Client: I want to bind a DUF4325 domain-containing protein from an unclassified Rhizobium. The site mixes greasy side chains with charges of both signs, mostly on loops. How does a minibinder cover the former without stranding the latter?

The target sequence is MVKKISILDITGTPIWVSAADGQKVFDAISAALLAGEKVTLSFKGRERVITAFLNVVIGQLYAGRIPEEALANDLTYVDLGDGDQAKIDLVVENAKRYFAARTPAIS

The starting binder, with 88 residues, is SPPVEVEAAELLPDPRRGEYPADLVVRIDGRRYSGEARVARRAAEALIVRFPVAVRDADGRTALLEAVFRYSPMRREWRLLRVRRLAR

In silico complex, binder last:
Amino acid sequence: MVKKISILDITGTPIWVSAADGQKVFDAISAALLAGEKVTLSFKGRERVITAFLNVVIGQLYAGRIPEEALANDLTYVDLGDGDQAKIDLVVENAKRYFAARTPAIS
Amino acid sequence: SPPVEVEAAELLPDPRRGEYPADLVVRIDGRRYSGEARVARRAAEALIVRFPVAVRDADGRTALLEAVFRYSPMRREWRLLRVRRLAR
């Protein structure tokens, strides 16, 4: 029930800036999480990453299709390089704020 | 010299460091180059910062670029204004 997803294997490049490539990684993560699987997302082999790419891969997960419990408990990041955790944290924080502002009032 | 086409650029605060990381990906003559720099926090207190970024392609070719970013208070982000190749 644990699926390891390699960003490098999906993108084919160590430079992660493409929205199209980000969408492929997002599709793999979201499909696994919606199937009830635990996901380990590997950053191995990264040369460069920008937050625009991570918004597509990670930020989109918070759009409401996937329960936040699954995102909190079933998604793990591994093989992070210097600065990667900080970029992930920023992307997650911004995504939660962004999508909360677009959610109708919850009663 | 051949023009520099910017593919990606960002300058982000890092609250755990006294520096702001910058990342740049460009194309020069169809070849993709990337690199990073660190901008001192005190320099990032200005609304416009400029700094050199050394970039490298997959074959080890290098170039030295000057990046200029402007802080947009409305967007709460740094936006790239321009990049140019430095003569070296």

Consultant: All structures and shifts in binding here are computed, with no measurement to confirm them. Initially, the binder's first strand lies against target Val17, Ile50, Thr51 and Lys87, while its second and third reach target Ile15, Arg48 and Asp82. Each mutant is made from, and compared with, the best design so far, the baseline.

Client: What does p.Asp14Glu/p.Leu47Glu do to the binder?

Consultant: The modelled interface improves, and this becomes the baseline. Binder Asp14, in the first strand, had no lasting contact, whereas the longer glutamate just grazes target Leu90. Binder loop position 47 makes no stable contact with either side chain. So little changes that the gain is hard to explain or assign.

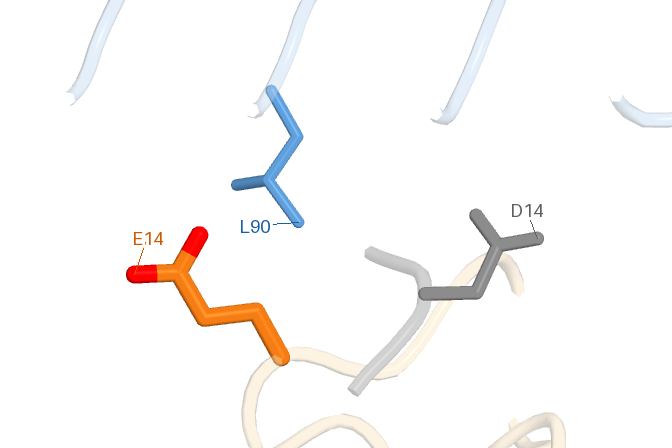
The p.Asp14Glu site beside target Leu90, with the old binder overlaid on the new pose and, as in all close-ups, the old side chain gray, the new orange and target residues blue. The close-ups each come from a single predicted structure, whose polar contacts are dashed; the text follows the consensus of the predictions, so the two can differ.

Client: And p.Pro21Arg?

Consultant: It is predicted to bind better, so it is carried forward. Proline in the second strand offered the target no consistent contact; arginine hydrogen-bonds to the backbone of target Asp82. Binder Ala8 also regains target Ile50, and Glu10 its salt bridge to target Lys87, though Arg32 loses a hydrogen bond to target Thr13. These gains apparently outweigh placing a positive charge near target Arg46, Arg48 and Lys87.

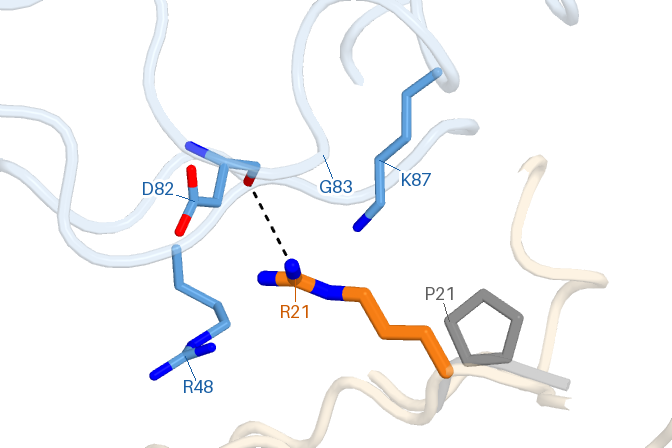
The p.Pro21Arg edit with target Arg48, Asp82, Gly83 and Lys87.

Client: What about p.Ala8Gly/p.Asp23Ser/p.Val25Ala/p.Ser34Glu?

Consultant: The modelled interface deteriorates sharply, leaving no reliable pose. Binder Ala8 and Val25 covered target Val17, Ile50 and Ile15, Asp23 paired with target Arg48 and Lys87, and Ser34 rested against that arginine. Removing nonpolar surface and a bridging charge could both hurt, but the edits cannot be separated.

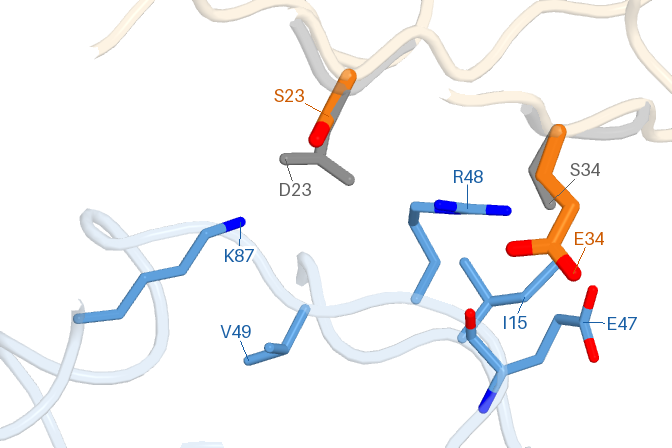
The p.Ser34Glu and p.Asp23Ser edits on the baseline pose, near target Ile15, Arg48 and Lys87.

Client: How does p.Ala8Ile fare?

Consultant: It is predicted to be severely damaging. The alanine's methyl group, on the binder's first strand, nestles against target Val17 and Ile50; with isoleucine, no convincing complex emerges. The neighbours are hydrophobic, but there is probably no room for a branched side chain.

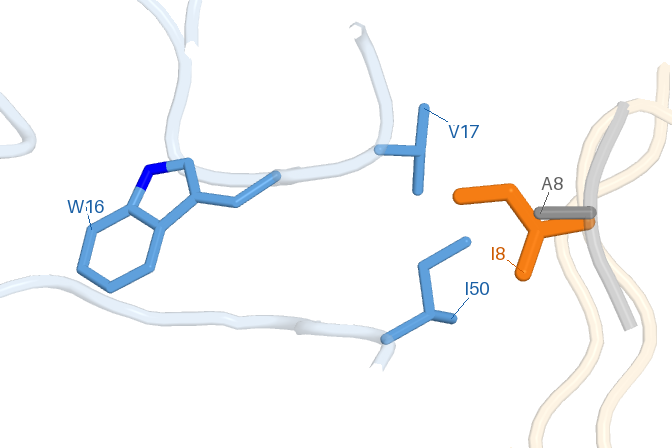
The p.Ala8Ile edit on the baseline pose, with target Trp16, Val17 and Ile50.

Client: What happens with p.Glu10Thr?

Consultant: It underperforms badly in silico, and its placement becomes uncertain. Binder Glu10, also in the first strand, lies against target Ile50 and Thr51, hydrogen-bonds to Thr51, including its backbone, and forms a salt bridge with target Lys87. Threonine can hydrogen-bond but presumably lacks the necessary reach and charge.

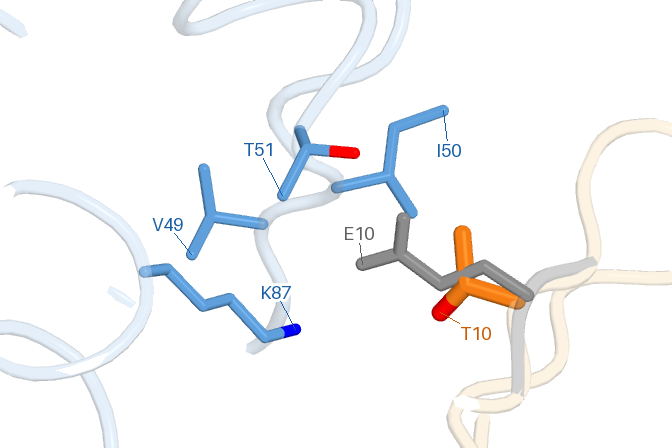
The p.Glu10Thr edit on the baseline pose, with target Ile50, Thr51 and Lys87.

Client: And p.Leu11Phe/p.Ala44Val/p.Ile48Thr/p.Arg76Gly?

Consultant: This mutant outperforms the baseline in silico and replaces it. These binder positions, in a loop and the first, fourth and sixth strands, make no persistent target contact before or after. Elsewhere, binder Ser34 gains a hydrogen bond to target Arg48, and Glu36 settles against it. The effect may be indirect, and no single edit can take credit.

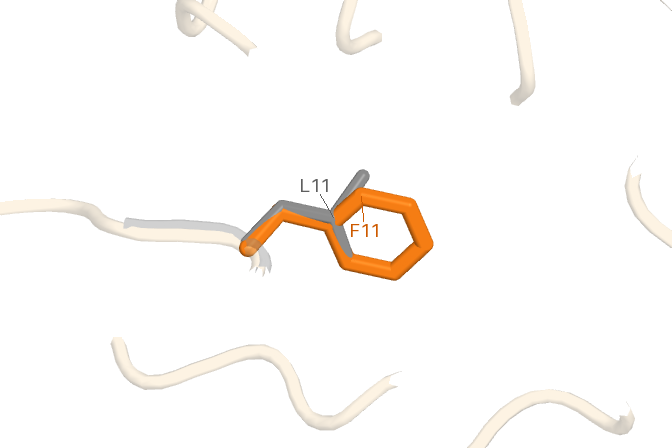
The p.Leu11Phe edit, with no target residue close enough to draw.

Client: What does p.Glu10Val give?

Consultant: It is predicted to impair binding greatly, with no dependable pose. Valine might suit target Ile50, but its side chain cannot replace the glutamate's hydrogen bonding to target Thr51 or its pairing with Lys87.

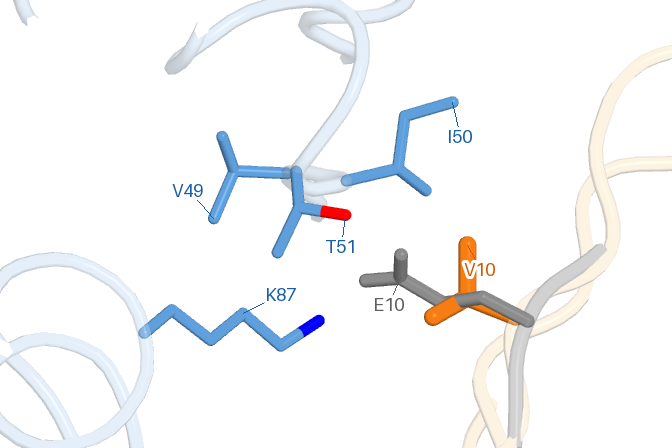
The p.Glu10Val edit on the baseline pose, with target Ile50, Thr51 and Lys87.

Client: And the longer p.Glu10Leu?

Consultant: It is predicted to bind far worse, and cannot be placed with confidence. Leucine comes closer to glutamate's size but offers target Thr51 and Lys87 no polar partner, suggesting that filling the space is not enough.

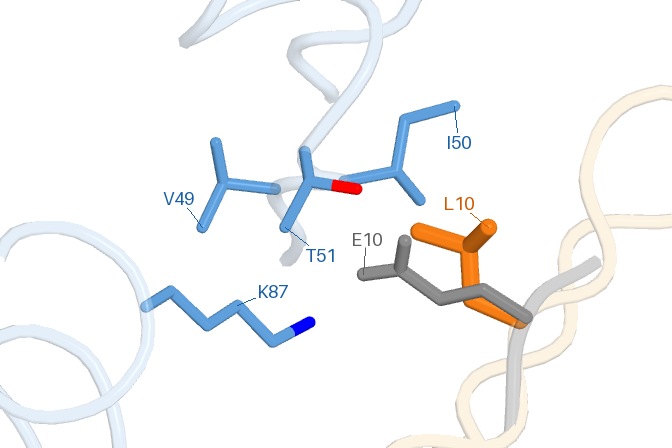
The p.Glu10Leu edit on the baseline pose, with target Ile50, Thr51 and Lys87.

Client: How about p.Arg32Lys/p.Glu36Arg, on the third strand?

Consultant: The modelled interface deteriorates drastically, and no clear pose remains. In this baseline, binder Arg32 hydrogen-bonds to target Thr13 and leans on Ile15, while binder Glu36 pairs with target Arg48. Reversing that charge plausibly turns attraction into repulsion, though losing the guanidinium group at 32 may contribute.

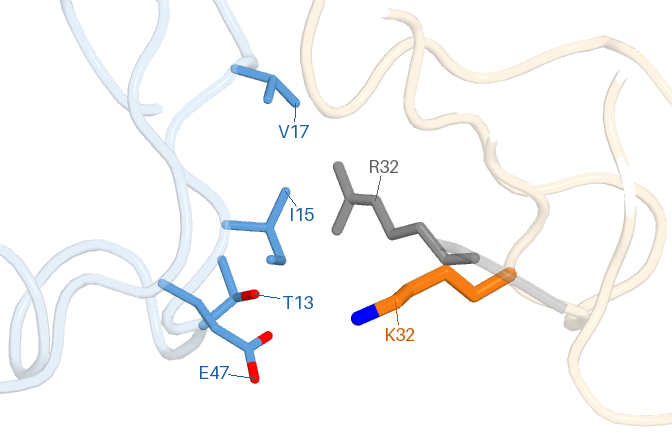
The p.Arg32Lys edit with target Thr13, Ile15 and Val17.

Client: What follows from p.Arg21Val?

Consultant: It is predicted to bind worse. Binder Arg21 by now forms a salt bridge with target Asp82 as well as the backbone hydrogen bond; valine keeps no regular contact. Binder Ser34 also loses its hydrogen bond to target Arg48, and Glu36 its snug fit there. Relief from nearby positive charges apparently does not compensate.

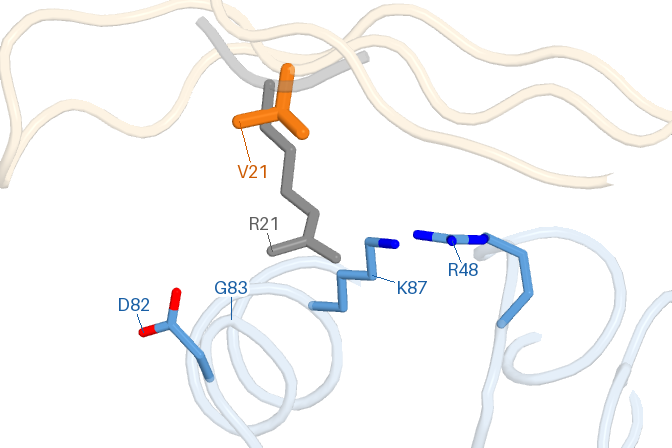
The p.Arg21Val edit with target Arg48, Asp82 and Lys87.

Client: And p.Leu12Phe/p.Arg17Asn/p.Glu36Ser/p.Arg38Phe?

Consultant: Together they are predicted to be highly damaging, and the docking is unresolved. Binder Leu12 touched target Leu90, and loop residue Arg17 only brushed target Asp82. Binder Glu36 and Arg38 formed salt bridges with target Arg48 and Asp82, respectively. Losing those charges is a likely cause, though the bulkier ring at 12 could also matter.

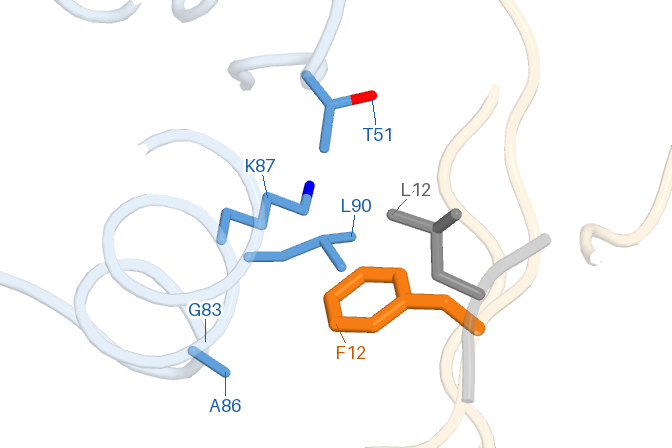
The p.Leu12Phe edit with target Thr51, Ala86, Lys87 and Leu90.

Client: What about p.Glu10Gly?

Consultant: In silico it underperforms by a wide margin, without a credible pose. Glycine leaves no side chain to meet target Ile50, Thr51 or Lys87, and its flexibility may also loosen the binder's strand.

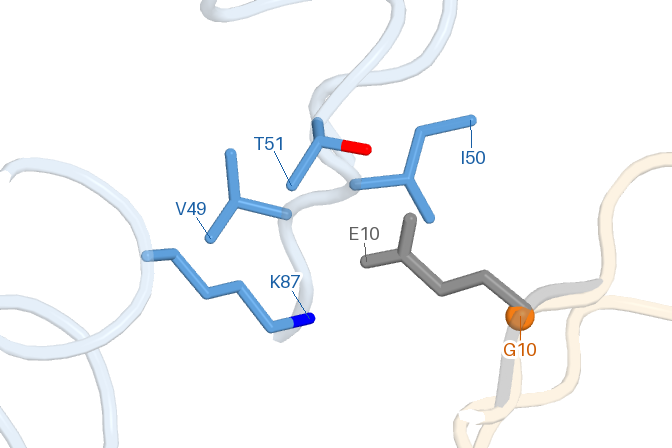
The p.Glu10Gly edit on the baseline pose, with target Ile50, Thr51 and Lys87.

Client: How does p.Asp23Trp turn out?

Consultant: Binding is predicted to be much worse, with no trustworthy arrangement. Binder Asp23, on the second strand, forms salt bridges with target Arg48 and Lys87. Tryptophan can stack against cations, but here it removes their shared countercharge and may crowd the site.

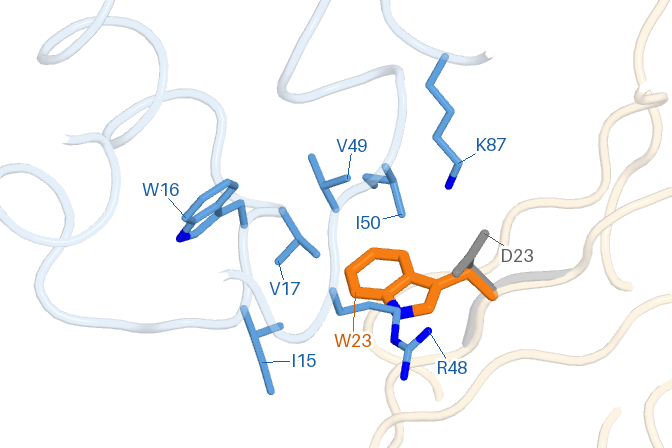
The p.Asp23Trp edit on the baseline pose, with target Ile15, Arg48, Ile50 and Lys87.

Client: And p.Gly18Phe/p.Ala22Val/p.Arg32Val/p.Gly35Leu?

Consultant: The modelled interface deteriorates severely, and the pose is in doubt. Binder Gly18 and Ala22 had no lasting target contact, Gly35 skimmed target Arg48, and Arg32 engaged target Thr13 and Ile15. Valine at 32 cannot supply that side-chain hydrogen bond, and enlarging the glycines might distort the sheet. Either could be responsible.

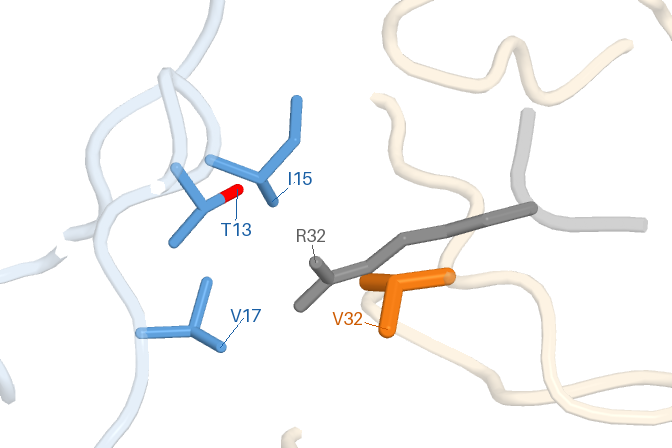
The p.Arg32Val edit with target Thr13, Ile15 and Val17.

Client: What does p.Glu10Ser do?

Consultant: It is predicted to impair binding heavily, and yields no well-defined complex. As with threonine, a short, neutral hydroxyl side chain seems unable to replace a carboxylate linking target Thr51 and Lys87.

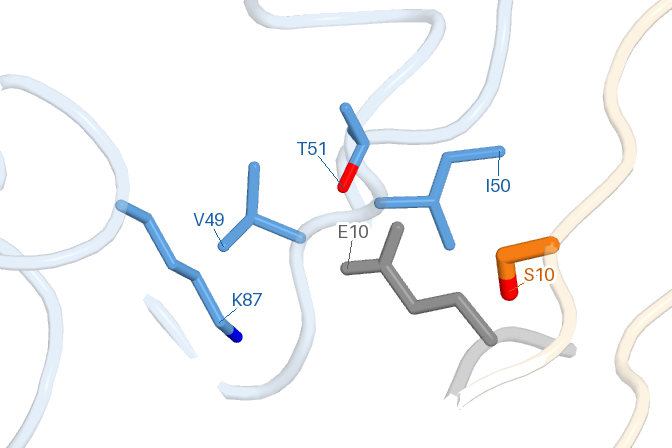
The p.Glu10Ser edit with target Ile50, Thr51 and Lys87.

Client: And p.Arg21Val/p.Leu81Glu?

Consultant: The pair underperforms in silico. Valine again gives up target Asp82, while binder position 81, in the sixth strand, makes no stable contact either way. Binder Leu12 gains target Thr51, but Glu10 loses its salt bridge to target Lys87, and Ser34 and Glu36 loosen around target Arg48. The result resembles p.Arg21Val alone.

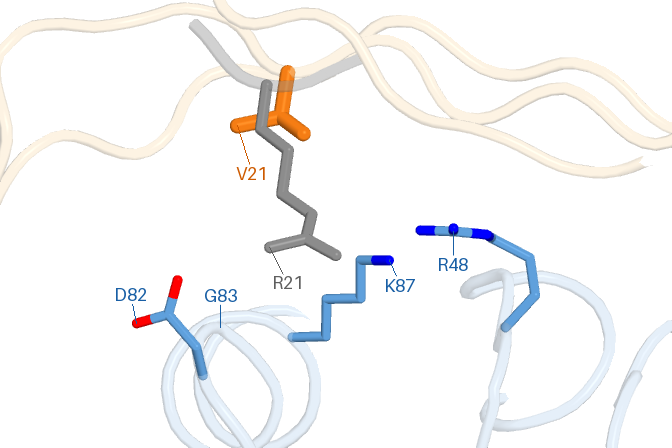
The p.Arg21Val edit in this double mutant, with target Arg48, Asp82 and Lys87.

Client: What about p.Glu10Lys/p.Arg21Leu/p.Asp23Thr/p.Arg32Met?

Consultant: This mutant is predicted to bind far worse and finds no reliable placement. It removes both binder acids that paired with target Lys87, puts a positive charge in place of one, and drops the arginines that bonded to target Asp82 and Thr13. The charges probably no longer match, though individual contributions are unknown.

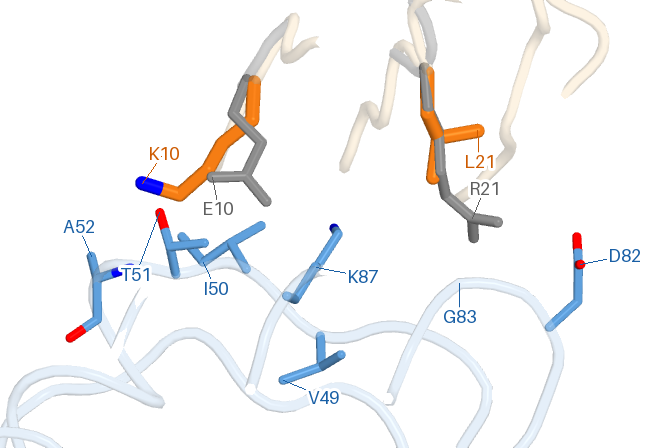
The p.Glu10Lys and p.Arg21Leu edits on the baseline pose, with target Thr51, Asp82 and Lys87.

Client: And p.Leu12Ala/p.Val25Tyr/p.Ser34Val/p.Glu36Asp?

Consultant: The combination is predicted to be very damaging, with the binding mode left uncertain. Binder Leu12 met target Leu90, Val25 lay against target Ile15 and Arg48, and Ser34 and Glu36 bonded to that arginine. Tyrosine may crowd it, valine lacks serine's hydroxyl, and the shorter alanine and aspartate may fall short of their partners.

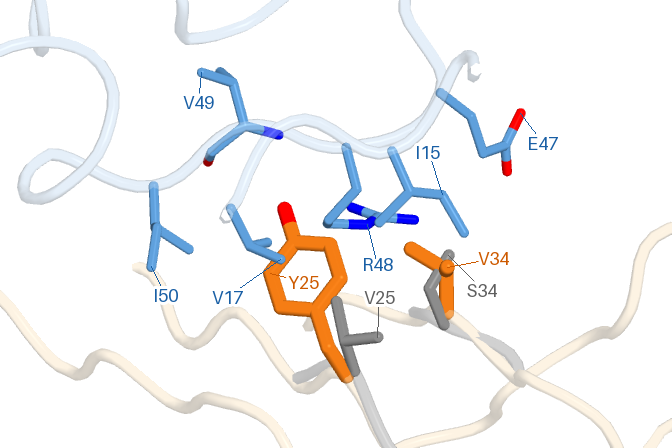
The p.Val25Tyr and p.Ser34Val edits on the baseline pose, with target Ile15, Arg48 and Ile50.

Client: How does p.Glu10Asp/p.Arg32Gln/p.Ser34Thr/p.Glu36Asn fare?

Consultant: It underperforms greatly in silico, although a pose survives. Binder Asp10 keeps the contacts with target Ile50 and Thr51 but misses Lys87. Gln32 and Thr34 touch target Ile15 but lose the hydrogen bonds to target Thr13 and Arg48, respectively, and Asn36 merely grazes that arginine, without a salt bridge. Binder Arg21 also releases the backbone of target Asp82. Extra packing by binder Leu12 and Val25 apparently cannot offset these polar losses.

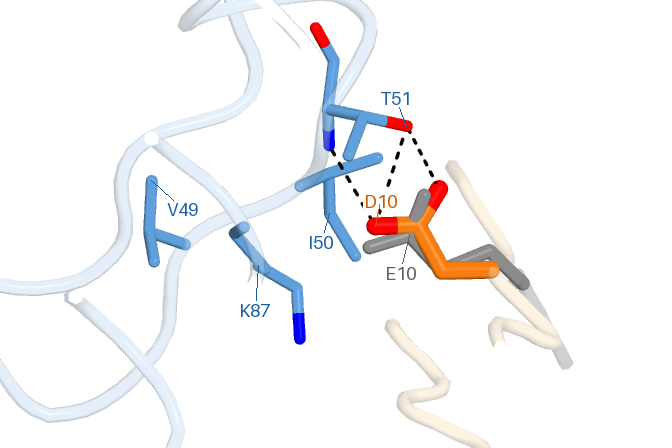
The p.Glu10Asp edit with target Ile50, Thr51 and Lys87.

Client: Which design comes out best overall?

Consultant: The baseline carrying p.Leu11Phe/p.Asp14Glu/p.Pro21Arg/p.Ala44Val/p.Leu47Glu/p.Ile48Thr/p.Arg76Gly. It is predicted to bind far better than the start, with a confidently modelled interface in which binder Glu14 now rests on target Ala86.

Its sequence is SPPVEVEAAEFLPEPRRGEYRADLVVRIDGRRYSGEARVARRAVEAETVRFPVAVRDADGRTALLEAVFRYSPMRGEWRLLRVRRLAR

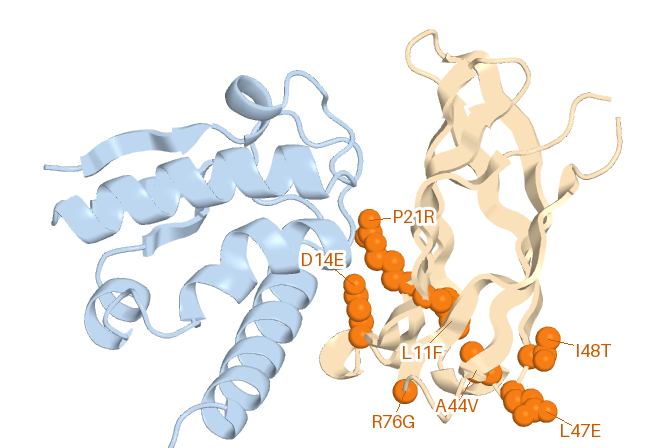
The final complex, with the target pale blue, the binder pale orange and side chains differing from the start as orange spheres.

Client: So what does this target want from a binder?

Consultant: The predictions favor well-placed charges around a close-fitting nonpolar patch. Single edits support glutamate at binder position 10 for target Thr51 and Lys87, aspartate at 23 for target Arg48 and Lys87, arginine at 21 for target Asp82, and a small alanine at 8 against target Val17 and Ile50.

With less certainty, because they changed only in groups, the predictions favor keeping binder Ser34 and Glu36 around target Arg48, Arg38 opposite target Asp82, Arg32 by target Thr13, and the nonpolar Val25 and Leu12 on target Ile15 and Leu90. They argue against bulk at 8, tryptophan at 23, valine at 21, and neutralizing or reversing the acids that face the target's positive charges.